Reading an antibody interface with Immunity protein 50

The target is bacterial Immunity protein 50: MKYIAQIIEFNEDLEFILKIKVRNEILEVFSSSIPSCIDLKKNYLIDLEATIFDNYLIEKIHYPHQIKQIDNSLRYEIIGYLKEGKIDVNGLIFEDDILNRDFFYLDNNTVKWTIDRINADFDDRD

The starting antibody Fv, numbered sequentially along each chain, is: VH: QVQLVQSGAEVKKPGASVKVSCKASGYTFTDHLLNWVRQAPGQGLEWMGEIEPLFGLTYYDEKFQGRVTMTRDTSISTAYMELSRLRSDDTAVYYCARADEEYVVNFDYWGQGTTVTVSS VL: DIQMTQSPSFLSASVGDRVTITCRASQSNSMLFAWYQQKPEKAPKRLIYKASTLQSGVPSRFSGSGSGTEFTLTISSLQPEDFATYYCQQQSFYTYTFGQGTKLEIK

Backbone model:
Amino acid sequence: MKYIAQIIEFNEDLEFILKIKVRNEILEVFSSSIPSCIDLKKNYLIDLEATIFDNYLIEKIHYPHQIKQIDNSLRYEIIGYLKEGKIDVNGLIFEDDILNRDFFYLDNNTVKWTIDRINADFDDRD
Amino acid sequence: QVQLVQSGAEVKKPGASVKVSCKASGYTFTDHLLNWVRQAPGQGLEWMGEIEPLFGLTYYDEKFQGRVTMTRDTSISTAYMELSRLRSDDTAVYYCARADEEYVVNFDYWGQGTTVTVSS
Amino acid sequence: DIQMTQSPSFLSASVGDRVTITCRASQSNSMLFAWYQQKPEKAPKRLIYKASTLQSGVPSRFSGSGSGTEFTLTISSLQPEDFATYYCQQQSFYTYTFGQGTKLEIK
Repeated sequence: MKYIAQIIEFNEDLEFILKIKVRNEILEVFSSSIPSCIDLKKNYLIDLEATIFDNYLIEKIHYPHQIKQIDNSLRYEIIGYLKEGKIDVNGLIFEDDILNRDFFYLDNNTVKWTIDRINADFDDRD
Repeated sequence: QVQLVQSGAEVKKPGASVKVSCKASGYTFTDHLLNWVRQAPGQGLEWMGEIEPLFGLTYYDEKFQGRVTMTRDTSISTAYMELSRLRSDDTAVYYCARADEEYVVNFDYWGQGTTVTVSS
Repeated sequence: DIQMTQSPSFLSASVGDRVTITCRASQSNSMLFAWYQQKPEKAPKRLIYKASTLQSGVPSRFSGSGSGTEFTLTISSLQPEDFATYYCQQQSFYTYTFGQGTKLEIK
């Protein structure tokens, strides 16, 4: 699903890392497609993808929906509603085929999903 | 083959509510945002809000907050827009419009429109 | 708060003319910009999206251009069926804004 985002912050010393505002969330994300000319006034069209490198951590939970960065990392704890391989957290929808294949027993529940980073893919190439 | 077919014209008194339906066909209903746009007689287009149909997530223009409710029934591929506490300046044609799957910014298919007349 | 200023509000032209309609926005992304045609008693029809990409089935006499704050719709040789009202549109976050419209009439 595509989203409209603004680039809030870009640190030249941290290649591939930026802060974006999307919906009502401020997210620190990884991107290999960062625009060559960053404009803080521009609305960008992006894709968001959750990345998990190793341990797949997901469990049913009864808790308010939230997306929370884990201190001193690019990792996130996502509490949202799981349906059909997609997790919705406050209008941000993350998808992973593994959610359908290996975690279908959690379908139609609120889950806590721990991810290693959020990837943002920018459609605008300048 | 993509079609959005809306419910028929409505005549309402001030203070009433109206609920307009929009039945989608020719595509996977949950893959596209649906938007509602109105047009008062002789006036331009005014965006009211959108619904994401898989989860039922809604975003409303500030002007309509507290008066508009957008819902859907995925089993019959149908979206609904309800506007409450109607006023005479709510007299308009109400359109549903599908967001482009690849470019969710703008609307590639529109319903035929539903005329709502609010008169005392 | 994005403001869309569409000009002219009214345009009188003859069959065969080249016409240009302009839309100005405070800040915009061309990926987020579209043009619509609306005939009386009909729903709007998308002509152009991403500022310059022609919708399938739309005649090649229609073209769009622009970037930054100014976008244009051009009809290279006006046909009788092109007399209509034209709207520009953009999105900022999850709010959609239409221009006020340009009514194109026969001279």

Every structure and every change in binding described here is computed, not measured.

What happens when we mutate light tyrosine 94 to aspartate, in CDR-L3? The starting design cannot be placed reliably on the target, so the tyrosine's contacts are unknown.

Prediction: The modelled interaction gets much stronger, and this design becomes the incumbent, the one we build on and compare against. Light Asp94 makes no lasting contact with the target, so its contacts do not explain the gain.

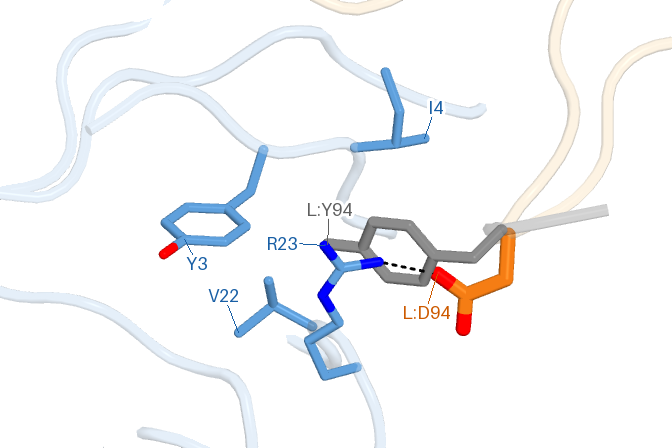
Light tyrosine 94 to aspartate, with the old side chain gray, the new one orange, and target Tyr3, Ile4, Val22 and Arg23 blue. These views use one predicted model apiece and draw its polar contacts as dashes; some don't hold up in repeat predictions, and the text doesn't count them.

What about heavy phenylalanine 55 to tyrosine? This CDR-H2 ring rests against target Tyr81, Lys83, Lys86, Asp88 and Ile93.

Prediction: The calculation strongly disfavors it, and the incumbent stays. The antibody no longer has a dependable pose. Tyrosine adds only a hydroxyl, which suggests that the site lacks either room or a hydrogen-bond partner for it.

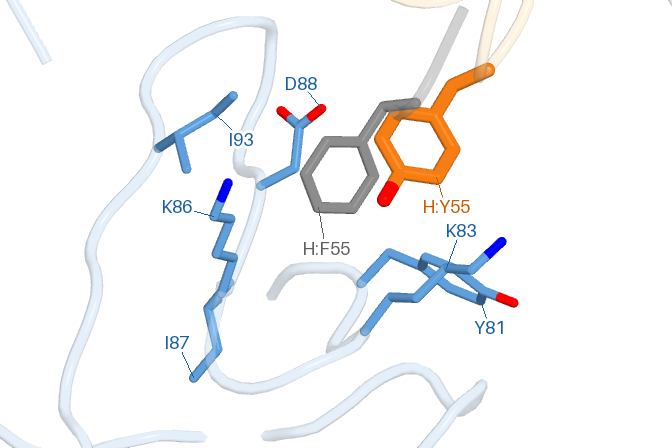
Heavy phenylalanine 55 to tyrosine, among target Tyr81, Lys83, Lys86, Asp88 and Ile93.

Next door, how does heavy leucine 54 to tyrosine fare? The leucine lies against target Lys83 and Lys86.

Prediction: The modelled interaction weakens, so leucine stays. Tyrosine keeps target Lys83 and hydrogen-bonds to Glu84, but leaves Lys86. Contacts appear elsewhere with target Tyr3, Lys41 and Asn43, while light Phe93 loses target Val22. The larger ring may shift the whole antibody into a poorer fit.

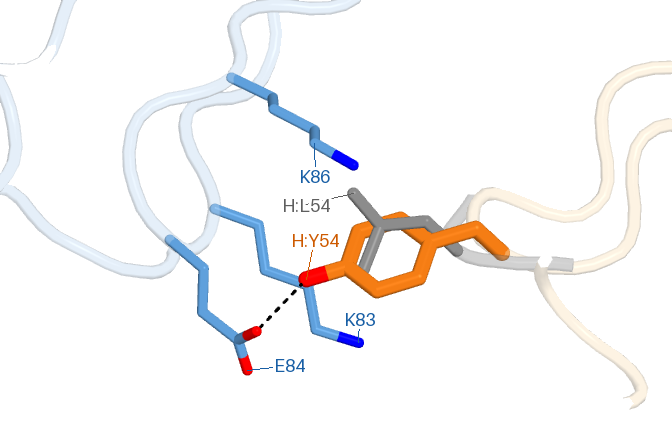
Heavy leucine 54 to tyrosine, beside target Lys83, Glu84 and Lys86.

What if we combine heavy valine 104 to proline, in CDR-H3, with light methionine 31 to asparagine, in CDR-L1? The valine touches target Lys2, and the methionine target Asp123 and Asp124.

Prediction: The pair is favored by the calculation, and both mutations join the incumbent. Proline still touches target Lys2, and asparagine hydrogen-bonds to target Asp126. Hydrogen bonds also form from the heavy Glu102 backbone to target Lys2 and from light Ser30 to target Asp124, while light Asn29 loses one to the target Asn43 backbone. Proline may steady its loop, and an amide may suit the acidic patch, but we cannot divide the credit.

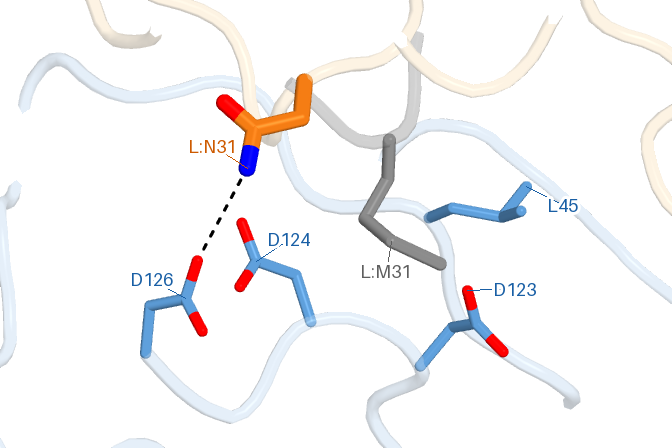
Light methionine 31 to asparagine, near target Leu45, Asp123, Asp124 and Asp126.

How does CDR-H3 take heavy tyrosine 103 to leucine together with heavy proline 104 to leucine? The old residues contact target Leu45 and Lys2, respectively.

Prediction: The modelled interaction gets weaker, and neither mutation is kept. Heavy Leu104 still meets target Lys2, but heavy Leu103 only grazes target Leu45. Target Arg23 trades its salt bridge with heavy Glu50 for one with light Asp94. Lost ring packing or a looser loop could be responsible.

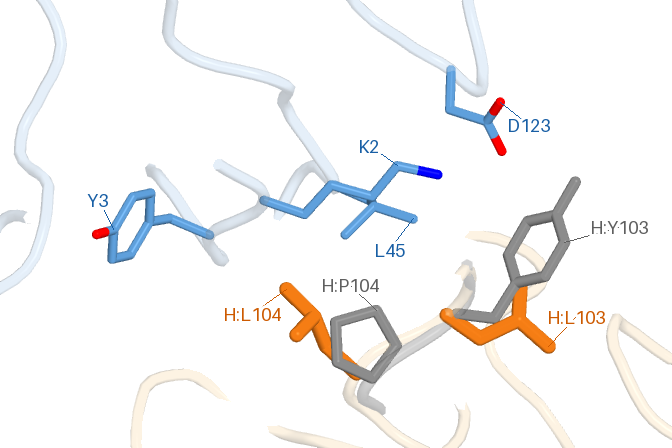
Heavy tyrosine 103 and proline 104 to leucines, near target Lys2 and Leu45.

Back in CDR-H2, what follows from heavy leucine 57 to phenylalanine? The leucine sits against target Asp88, Gly91 and Ile93.

Prediction: This design is disfavored by the calculation and set aside. The ring touches target Asn90 and Gly91, giving up Asp88 and Ile93. Light Asn29 gains packing against target Asn43, but light Phe93 loses target Ile4. A flat ring probably cannot settle where the branched leucine does.

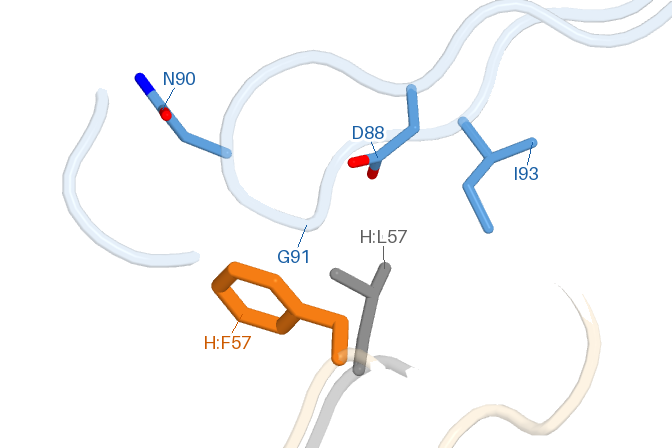
Heavy leucine 57 to phenylalanine, with target Asp88, Asn90, Gly91 and Ile93.

What do you expect from heavy valine 105 to isoleucine, in CDR-H3, plus light serine 92 to phenylalanine, in CDR-L3? The valine rests on target Ile4, and the serine just brushes target Ile4 and Asn43.

Prediction: The incumbent holds, as the modelled interaction weakens. Isoleucine keeps target Ile4, phenylalanine meets target Gln6 and Asn43, and light Asp94 forms a salt bridge with target Arg23. However, light Phe93 loses target Ile4 and Val22. The new ring may displace its neighbor, though this design cannot separate the two mutations.

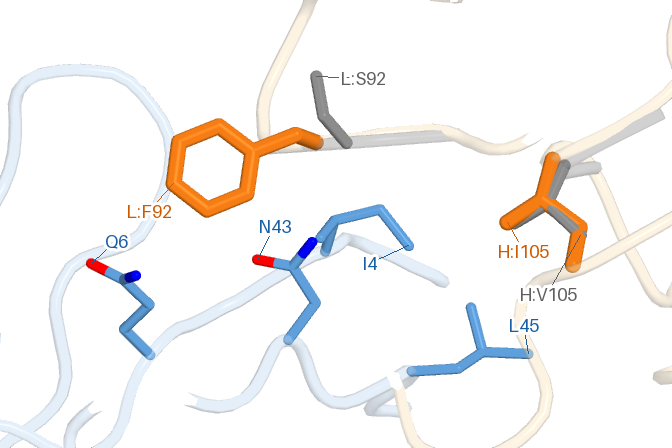
Light serine 92 to phenylalanine and heavy valine 105 to isoleucine, with target Ile4, Gln6, Asn43 and Leu45.

How does heavy phenylalanine 55 to tyrosine behave in the present incumbent? The ring still contacts target Tyr81, Lys83, Lys86, Asp88 and Ile93.

Prediction: The modelled interaction again becomes much weaker, with no reliable pose, and phenylalanine stays. Seeing this in two backgrounds supports the inference that the hydroxyl is poorly tolerated.

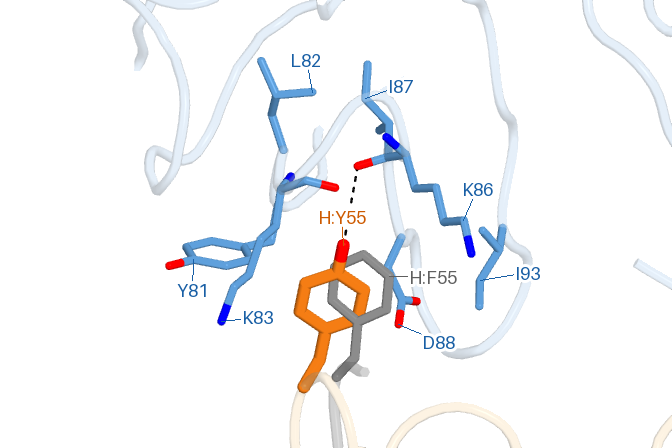
Heavy phenylalanine 55 to tyrosine, with target Tyr81, Leu82, Lys83, Lys86, Asp88 and Ile93.

What does heavy valine 105 to leucine do alone? Recall that the valine's partner is target Ile4.

Prediction: The calculation disfavors it, so valine remains. Leucine leaves target Ile4 and only skims Lys2 and Leu45. Heavy Pro104 loses target Lys2, light Phe93 loses target Ala5, and target Arg23 switches from heavy Glu50 to light Asp94. Valine and isoleucine both branch next to the backbone and both reach target Ile4, so that shape may matter.

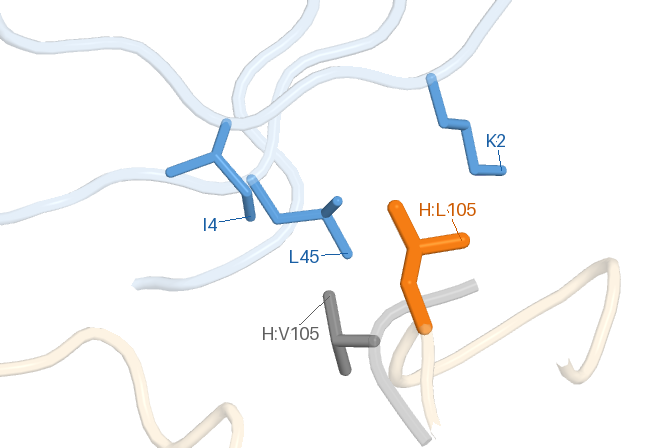
Heavy valine 105 to leucine, near target Lys2, Ile4 and Leu45.

What if we mutate heavy leucine 54 to valine and heavy leucine 57 to valine? The first now touches target Lys83, Glu84 and Lys86, and the second target Asp88, Gly91 and Ile93.

Prediction: The modelled interaction is weaker, and both leucines stay. Heavy Val54 retains only target Lys83, and heavy Val57 only target Gly91. Valine seems too short to cover this surface, although either mutation could account for the cost.

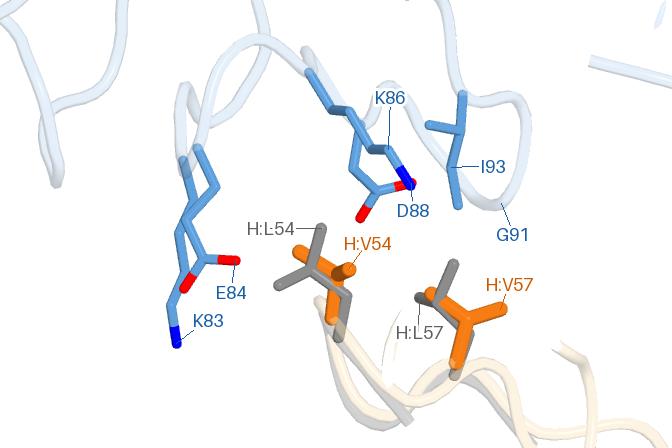
Heavy leucines 54 and 57 to valines, with target Lys83, Glu84, Lys86, Asp88, Gly91 and Ile93.

What comes of light serine 92 to arginine, putting a positive charge where serine lightly touches target Ile4 and Asn43?

Prediction: Arginine is disfavored by the calculation and dropped. It merely brushes target Asn43, while light Phe93 loses target Ile4 and Ala5, and target Arg23 again leaves heavy Glu50 for light Asp94. The long side chain appears to disturb the loop without finding a charged partner.

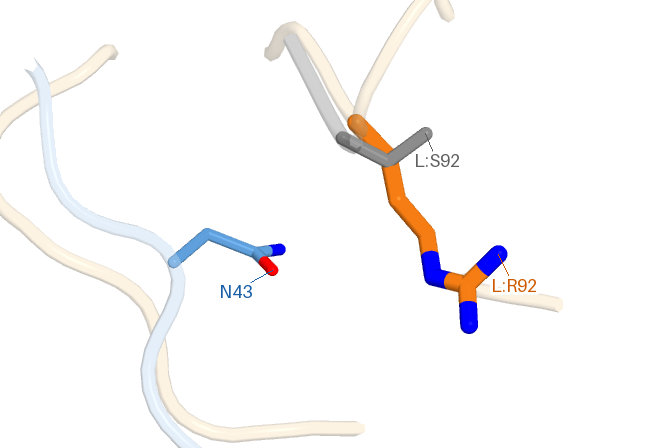
Light serine 92 to arginine, beside target Asn43.

And light serine 92 to phenylalanine by itself, starting from those same faint contacts with target Ile4 and Asn43?

Prediction: The modelled interaction weakens, leaving the incumbent in place. This time the ring hardly reaches target Asn43. Light Phe93 loses target Ile4, heavy Leu57 loses target Gly91, and the salt bridge from heavy Glu50 to target Arg23 breaks. This mutation thus carries a predicted cost of its own, perhaps through crowding.

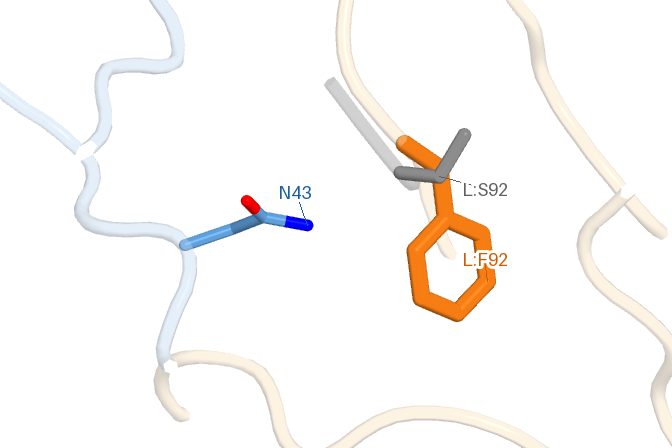
Light serine 92 to phenylalanine, beside target Asn43.

One step along CDR-L3, what about light phenylalanine 93 to lysine? The ring contacts target Ile4, Ala5, Gln6, Lys21, Val22 and Arg23.

Prediction: The modelled interaction gets far weaker, and phenylalanine is retained. Lysine only grazes target Ile4 and Asn43. Light Asn31 gains target Asp124, but heavy Leu57 loses target Gly91, and target Arg23 changes partners as before. A flexible, positive side chain is probably a poor substitute for a ring on a partly nonpolar patch flanked by positive residues.

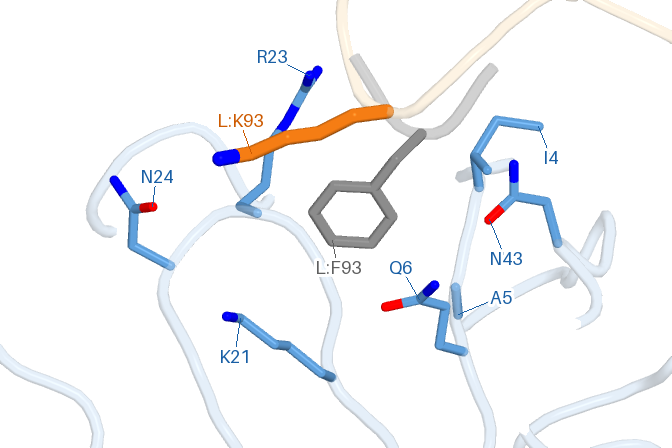
Light phenylalanine 93 to lysine, with target Ile4, Ala5, Gln6, Lys21, Arg23 and Asn43.

How does heavy tyrosine 103 to aspartate fare alongside light serine 92 to leucine? The tyrosine lies on target Leu45, and the serine skims target Ile4 and Asn43.

Prediction: The calculation disfavors the pair, and the incumbent stands. Aspartate has no persistent target contact, while leucine rests on target Asn43. Light Phe93 loses target Ala5 and Val22, and target Arg23 moves from heavy Glu50 to light Asp94. Uncovering target Leu45, crowding CDR-L3, or both could explain the result.

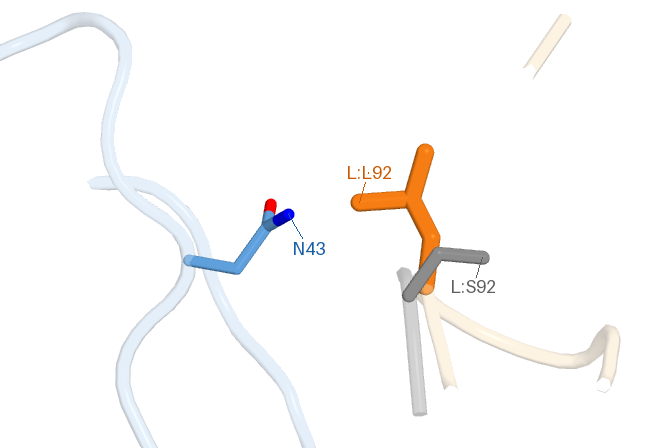
Light serine 92 to leucine, beside target Asn43.

The best design overall carries light tyrosine 94 to aspartate, light methionine 31 to asparagine and heavy valine 104 to proline. Its modelled interaction is much stronger than at the start, and its interface is predicted with confidence.

Its sequence is: VH: QVQLVQSGAEVKKPGASVKVSCKASGYTFTDHLLNWVRQAPGQGLEWMGEIEPLFGLTYYDEKFQGRVTMTRDTSISTAYMELSRLRSDDTAVYYCARADEEYPVNFDYWGQGTTVTVSS VL: DIQMTQSPSFLSASVGDRVTITCRASQSNSNLFAWYQQKPEKAPKRLIYKASTLQSGVPSRFSGSGSGTEFTLTISSLQPEDFATYYCQQQSFDTYTFGQGTKLEIK

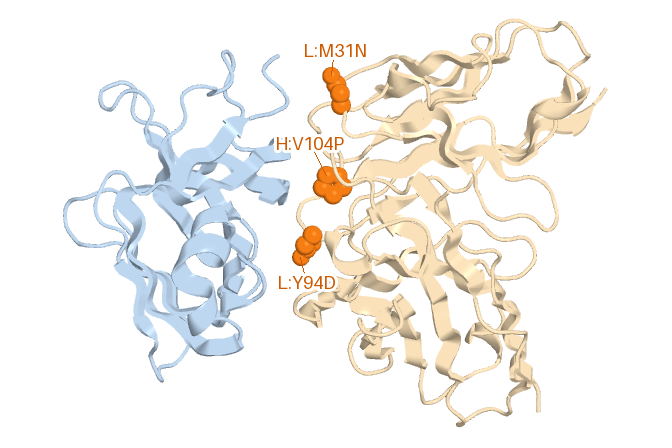
The final complex, with the target pale blue, the antibody pale orange and the mutated side chains as orange spheres.

So what does this target want from a binder? The predictions favor two phenylalanine anchors: heavy Phe55 on the target strands around Tyr81 and Ile93, and light Phe93 on the patch around target Ile4 and Val22. Around them, they favor keeping leucines at heavy 54 and 57, valine at heavy 105 against target Ile4, and a small serine at light 92. Tyrosine at heavy 103 against target Leu45 also seems preferred, though it is changed only in pairs.

The calculation strongly prefers aspartate to tyrosine at light 94, for reasons the contacts leave open, and favors proline at heavy 104 together with asparagine at light 31, facing the target's acidic tail. It disfavors a hydroxyl on heavy Phe55, lysine at light 93, aromatic replacements for the CDR-H2 leucines, and bulk at light 92. Every design that loses the salt bridge from heavy Glu50 to target Arg23 is also disfavored, even when light Asp94 takes it over, although that loss may be a symptom of a shifted fit rather than the cause.